The surface covered by this nanobody lay across helices and a neighboring strand of a bacterial RelE-family toxin, the toxin component of a toxin-antitoxin system. It combined a hydrophobic patch with several acidic side chains and the start of the toxin's chain.

Target sequence: MPRLEFSDRFADDLSRVTSCKVEANIYAALDNVEAFGEFGSRLIPDSILRVFGEGVRKMVVSPFGLIYTYYPEKDLVAIEALIGWRTAR

Starting nanobody: EVQLVESGGGVVQPGGSLRLSCVASRINSGIGTMAWYRQTPGNQRDWLATITSGGNTNYADSVKGRFTVSRDNAKNTVYLQMNSLRPEDTALYYCRDELRKYWGQGTLVTVSS

All structures and outcomes here were computed, with each effect judged from a predicted interface and none measured. Residues are numbered sequentially along each chain, without an antibody numbering scheme.

At the start, the binder's CDR1 lay near target C20, E23 and Y27, CDR2 near M1, D31 and E34, and CDR3 over the hydrophobic patch around F6 and L14. Each variant was made from the best design so far, called the reference, and compared with it. All mutations were in the binder.

With G30S, the complex was predicted to be about as tight as the reference. Glycine and serine both hydrogen-bonded to target Y27 through the backbone, which may explain why adding a small side chain in CDR1 mattered little. Glycine stayed.

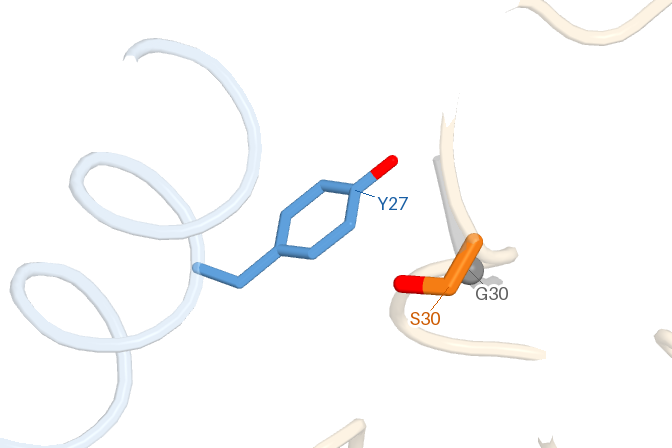
G30S beside target Y27, with the old side chain in gray, the new one in orange and target residues in blue. Here and below, any dashes link polar atoms that lie close in one sampled model; a bond that most other predictions lack is treated as absent in the text.

The predicted verdict on K101E was much weaker binding. This CDR3 lysine had formed a salt bridge with target D8, hydrogen-bonded to the backbone of F6 and packed against S7, D8 and A11. The variant could not be placed reliably, so its contacts are unknown, but a negative charge facing D8 would plausibly be repelled.

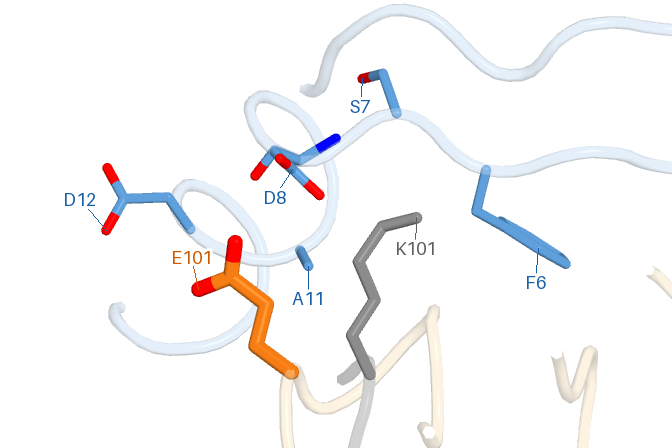
K101E with target F6, S7, D8, A11 and D12.

K101Y was also strongly unfavorable in the prediction, and again no trustworthy arrangement emerged. Tyrosine is uncharged, so repulsion alone could not account for both results. The site probably needed the lysine's positive charge, its slender reach, or both, and K101 was retained.

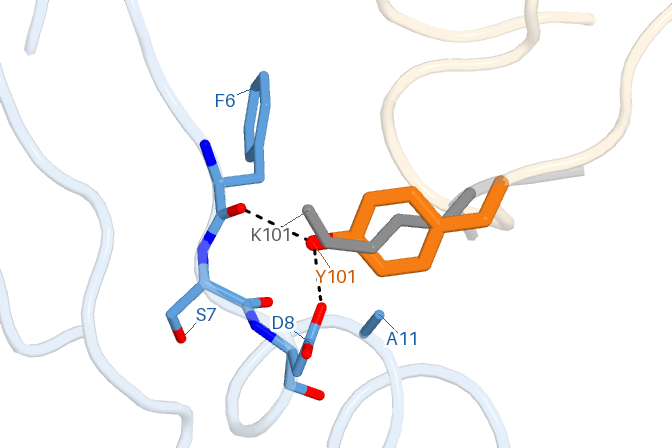
K101Y with target F6, S7, D8 and A11.

When the binder carried N56D, its predicted affinity fell. The CDR2 asparagine had rested against target M1 and E34 and hydrogen-bonded to the latter. Aspartate has nearly the same shape but placed a negative charge close to E34, the likely reason for the loss.

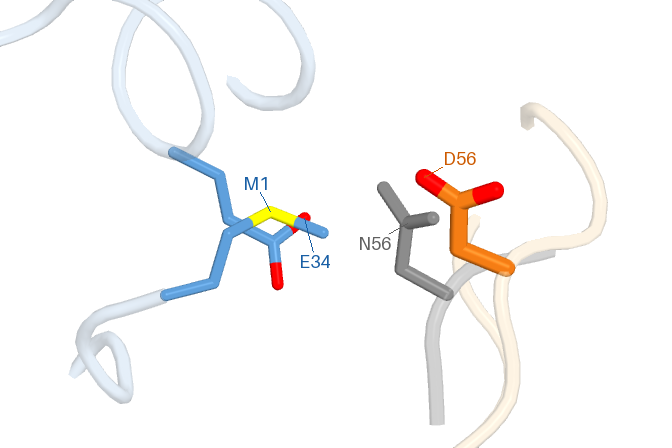
N56D near target M1 and E34.

The S29P variant was predicted to bind more strongly than the reference. Serine had touched target C20 and E23, with a hydrogen bond to E23, whereas proline packed along the helix at E23, A24 and Y27. Its ring may have fitted that surface better or stiffened CDR1. This variant became the reference.

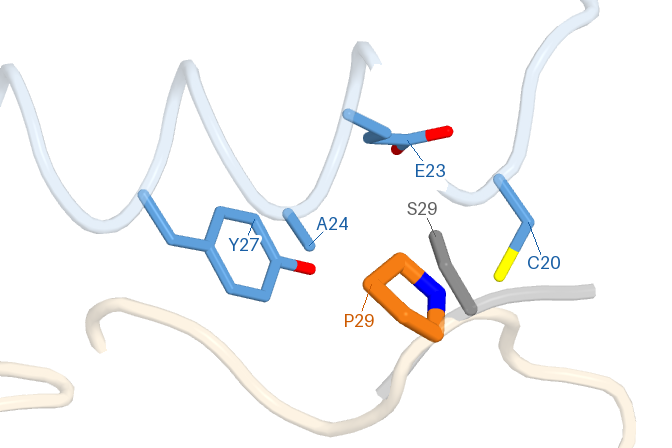
S29P against target C20, E23, A24 and Y27.

P29W and G30L together gave a complex likely no tighter or looser than the reference. Tryptophan only grazed target C20 and E23, while leucine took over the packing along the helix and made backbone hydrogen bonds to E23 and Y27. Elsewhere, binder T33 lost target F6 and binder S53 lost its bond to D31. Gains and losses seemed to cancel, and neither mutation was kept.

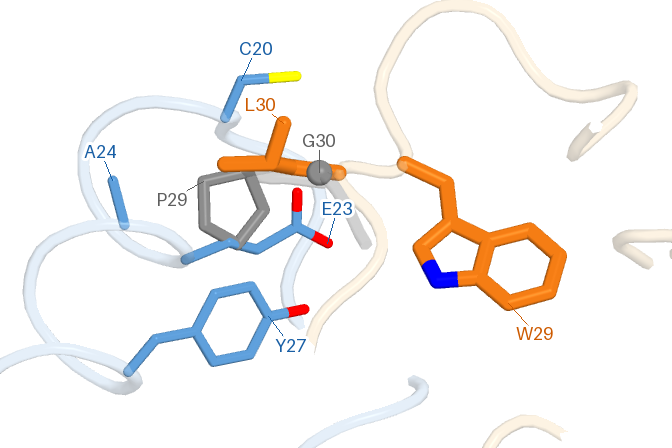
P29W and G30L with target C20, E23, A24 and Y27, the old binder laid onto the new pose.

For T52S with S53F, the computed verdict was improved binding. In the reference, T52 had packed against and hydrogen-bonded to target E34, and the smaller serine preserved the bond. Phenylalanine traded S53's hydrogen bond to target D31 for packing on Y27 and D31. An aromatic ring is a reasonable partner for a tyrosine, but this comparison could not divide the credit. Both mutations were carried forward.

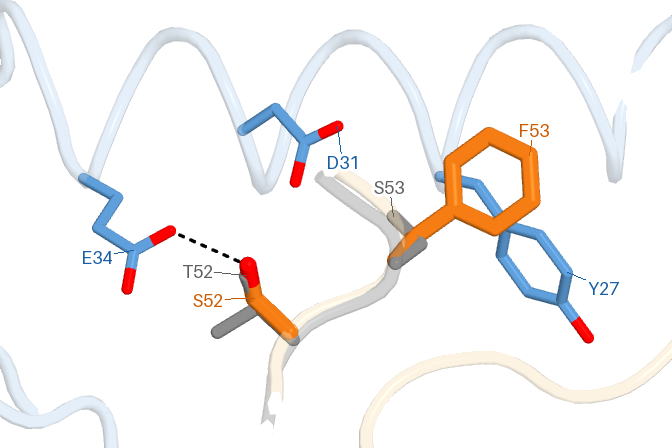
T52S and S53F with target Y27, D31 and E34.

The pairing of R100Y and K101F was predicted to be unfavorable. R100 had packed on target L14, formed a salt bridge with E23 and hydrogen-bonded to Y27. Tyrosine touched L14 and S15 and hydrogen-bonded to E23, while phenylalanine at 101 lay against F6, S7 and D8. Neither ring could form a salt bridge. Binder R26 picked up E23 and Y27, apparently without making up the difference, and the reference stood.

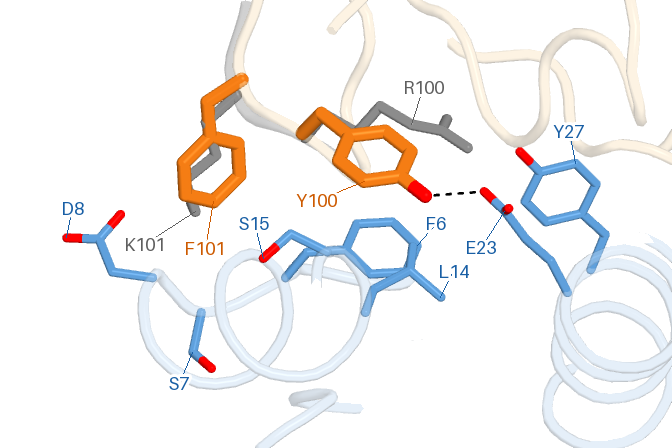
R100Y and K101F with target F6, S7, D8, L14, S15, E23 and Y27.

With E98V in the binder, predicted affinity dropped sharply. Valine still packed on target F6, as glutamate had, so the local contact did not explain the result. Binder T33, S52 and N56 each lost a target contact, hinting that the glutamate helped position the loops.

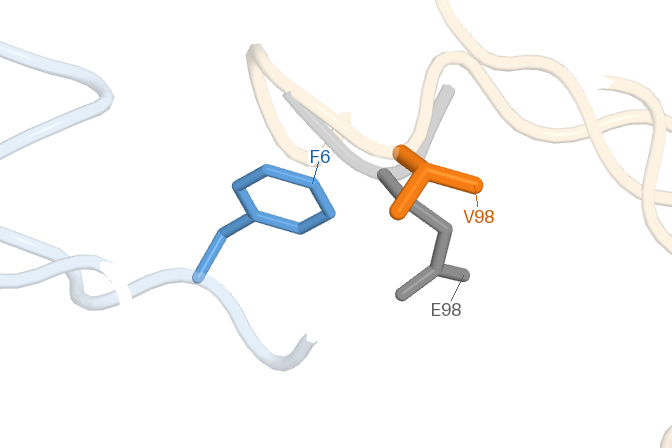
E98V beside target F6.

The S52T variant was expected to bind less strongly than the reference. Serine had hydrogen-bonded to target E34, but the restored threonine scarcely reached D31 or E34, and binder N56 and N58 also lost packing. This isolated part of the earlier pair: with F53 present, serine was preferred, perhaps because threonine's extra methyl group disturbed the fit of CDR2.

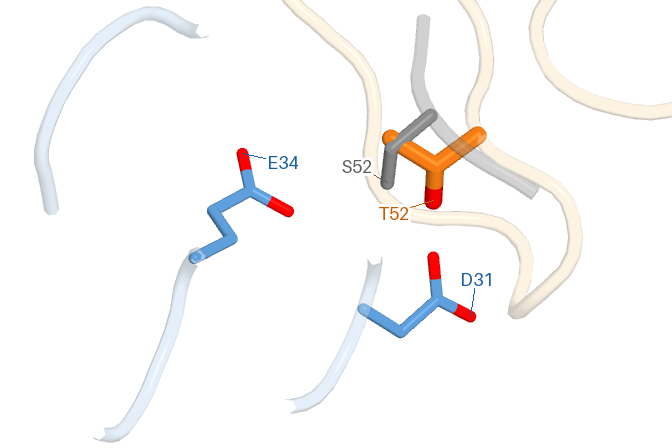
S52T near target D31 and E34.

Combining I31T with R100Y gave a complex predicted to be far looser. Binder I31 had only brushed target Y27, whereas R100 had engaged L14, E23 and Y27. The variant had no dependable pose from which to read contacts. Losing arginine was a plausible cause, though replacing isoleucine could also have unsettled CDR1.

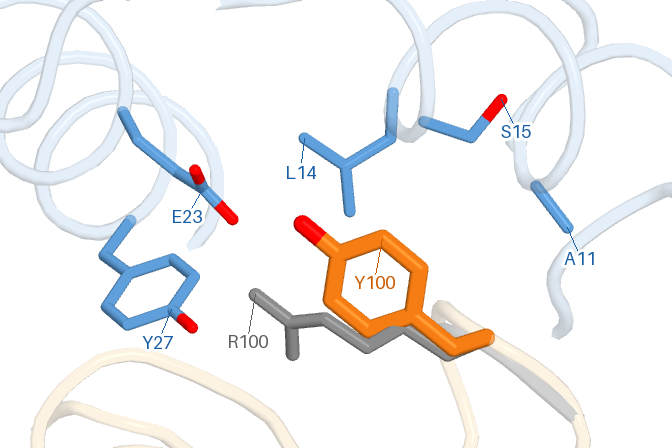
R100Y with target A11, L14, S15, E23 and Y27, the variant laid onto the earlier design's pose.

The verdict on R100I alone was a large predicted loss of binding. Isoleucine made only marginal contact with target A11 and L14, and the salt bridge to E23 and hydrogen bond to Y27 disappeared. Arginine probably suited this site because its long stem could lie on leucine while its charged tip reached polar partners.

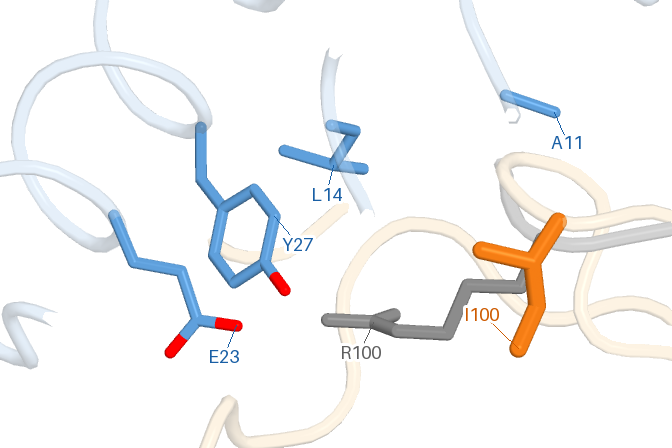
R100I with target A11, L14, E23 and Y27.

N58R came out as favorable in the prediction. Asparagine had packed on target R3, and arginine kept that contact while adding a hydrogen bond to the backbone of M1. The extra reach apparently outweighed any cost of approaching another arginine. Binder S52 also switched its hydrogen bond from target E34 to D31. This variant became the reference.

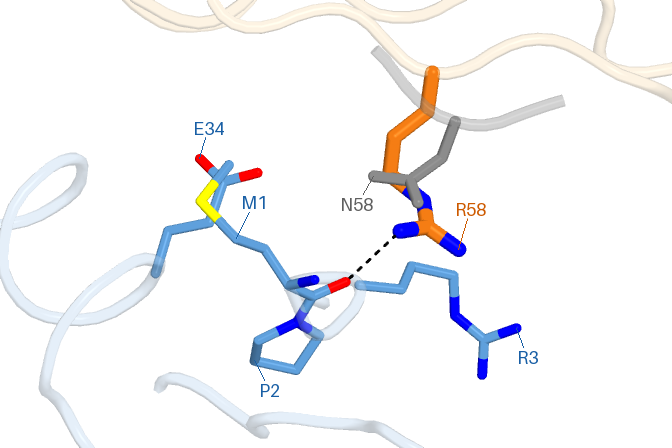
N58R with target M1, P2, R3 and E34.

Once the binder carried T33G, its expected affinity fell. Threonine had packed against target F6, while glycine made no lasting contact, and binder S52 lost its bond to D31. Removing the side chain probably left the hydrophobic patch less well covered, so T33 remained.

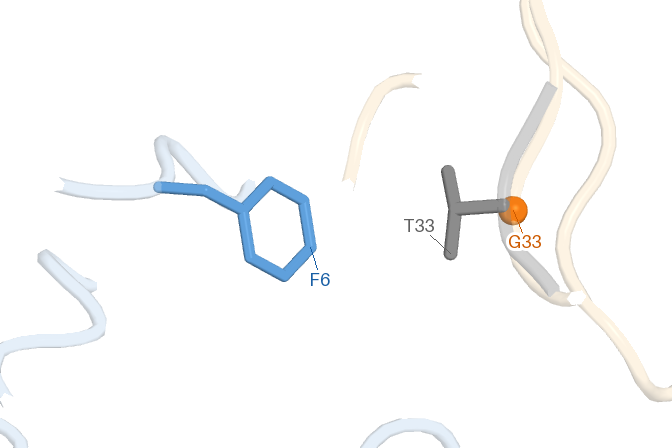
T33G beside target F6.

A variant with P29S and N56H was predicted to bind about as strongly as the reference. Proline, which by now packed only on target E23, gave way to a serine that touched and hydrogen-bonded to both C20 and E23. Histidine kept the asparagine's contact with M1 but lost E34. A level result for a pair can conceal opposing effects.

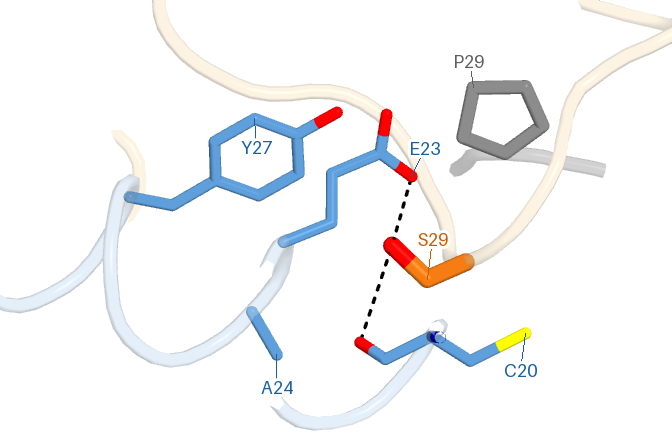
P29S with target C20, E23, A24 and Y27.

With P29S alone, the modelled complex was again about as tight as the reference. Serine touched target C20 and hydrogen-bonded to E23, apparently making up for the proline's packing. The earlier advantage of proline thus seemed to depend on the rest of the binder, although P29 stayed.

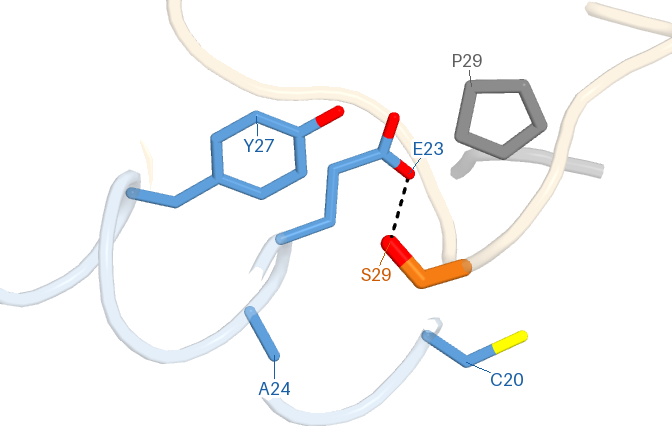
The single mutation P29S near target C20, E23, A24 and Y27.

For N56H alone, predicted binding held steady. Histidine packed on target M1 and E34, as asparagine had, and hydrogen-bonded to E34. Set beside the aspartate result, this suggested that the position tolerated a different polar shape more readily than a negative charge. N56 was kept.

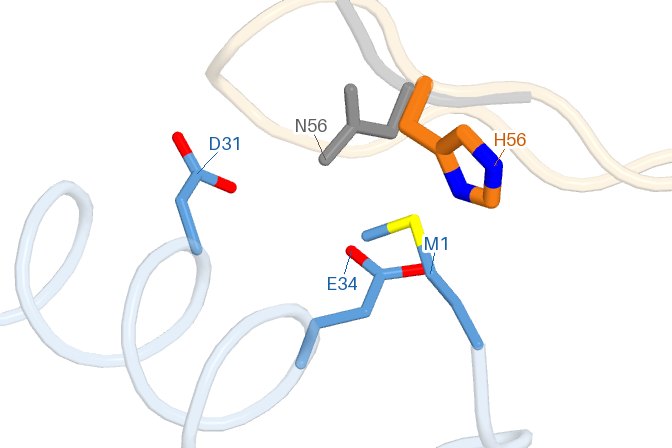
N56H with target M1, D31 and E34.

S52K together with R100K was strongly unfavorable in the prediction. K52 replaced serine's hydrogen bond to target D31 with packing and a salt bridge to E34. K100 kept L14 and the salt bridge to E23 but lost the bond to Y27. Binder R58 also let go of target M1 and R3, and T33 of F6. Crowding at 52 or the loss of arginine's broad tip could have been responsible, and an added salt bridge was no guarantee of improvement.

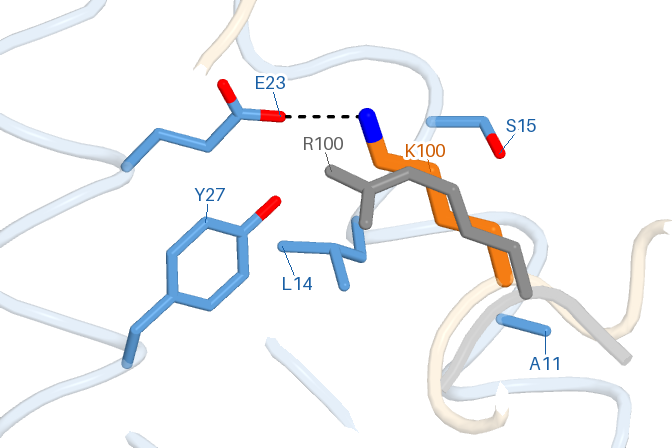
R100K with target A11, L14, S15, E23 and Y27.

With F53W in the binder, predicted affinity stayed about level. Tryptophan packed on target Y27, as phenylalanine had, and extended to A28. The larger ring was accommodated without clear benefit, so F53 remained.

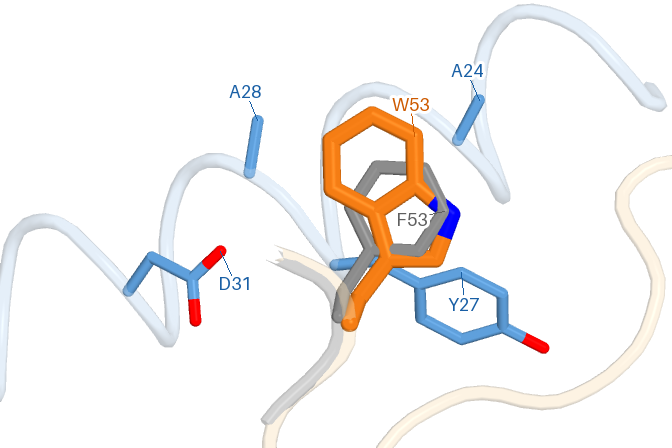
F53W with target A24, Y27, A28 and D31.

The best design overall carried S29P, T52S, S53F and N58R. Its interface was modelled with confidence, and it was predicted to bind far better than the starting nanobody.

Final sequence: EVQLVESGGGVVQPGGSLRLSCVASRINPGIGTMAWYRQTPGNQRDWLATISFGGNTRYADSVKGRFTVSRDNAKNTVYLQMNSLRPEDTALYYCRDELRKYWGQGTLVTVSS

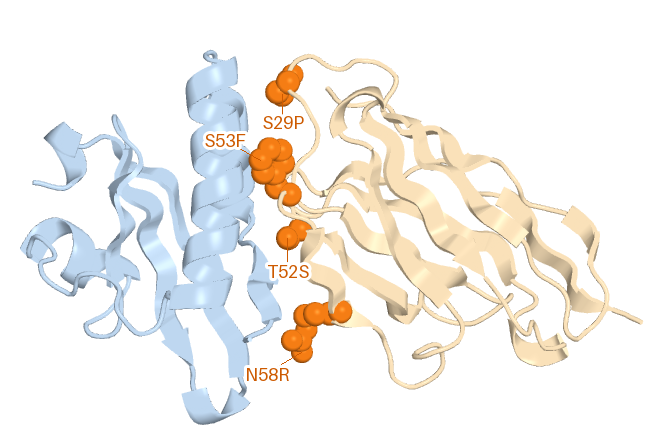
The final complex, with the target in pale blue, the binder in pale orange and side chains that differ from the start as orange spheres.

For this target, the predictions favored a hydrophobic center flanked by long, positively charged side chains. Binder L99, which was never varied, covered target F6, F10, L14, Y27 and L30, while T33 and E98 lay against F6. Arginine at 100 served target E23 and Y27, and lysine at 101 served D8 and the backbone of F6.

In CDR2, the predictions favored a small serine at 52, a neutral polar residue at 56 and an arginine at 58 reaching the target's N-terminus. Either phenylalanine or tryptophan at 53 suited target Y27. CDR1 was more forgiving at 29 and 30, where several side chains gave similar results. The changes to avoid were replacing R100 or K101, putting a negative charge near target D8 or E34, removing the side chain at 33, and exchanging E98 for valine merely because it faced a hydrophobic residue.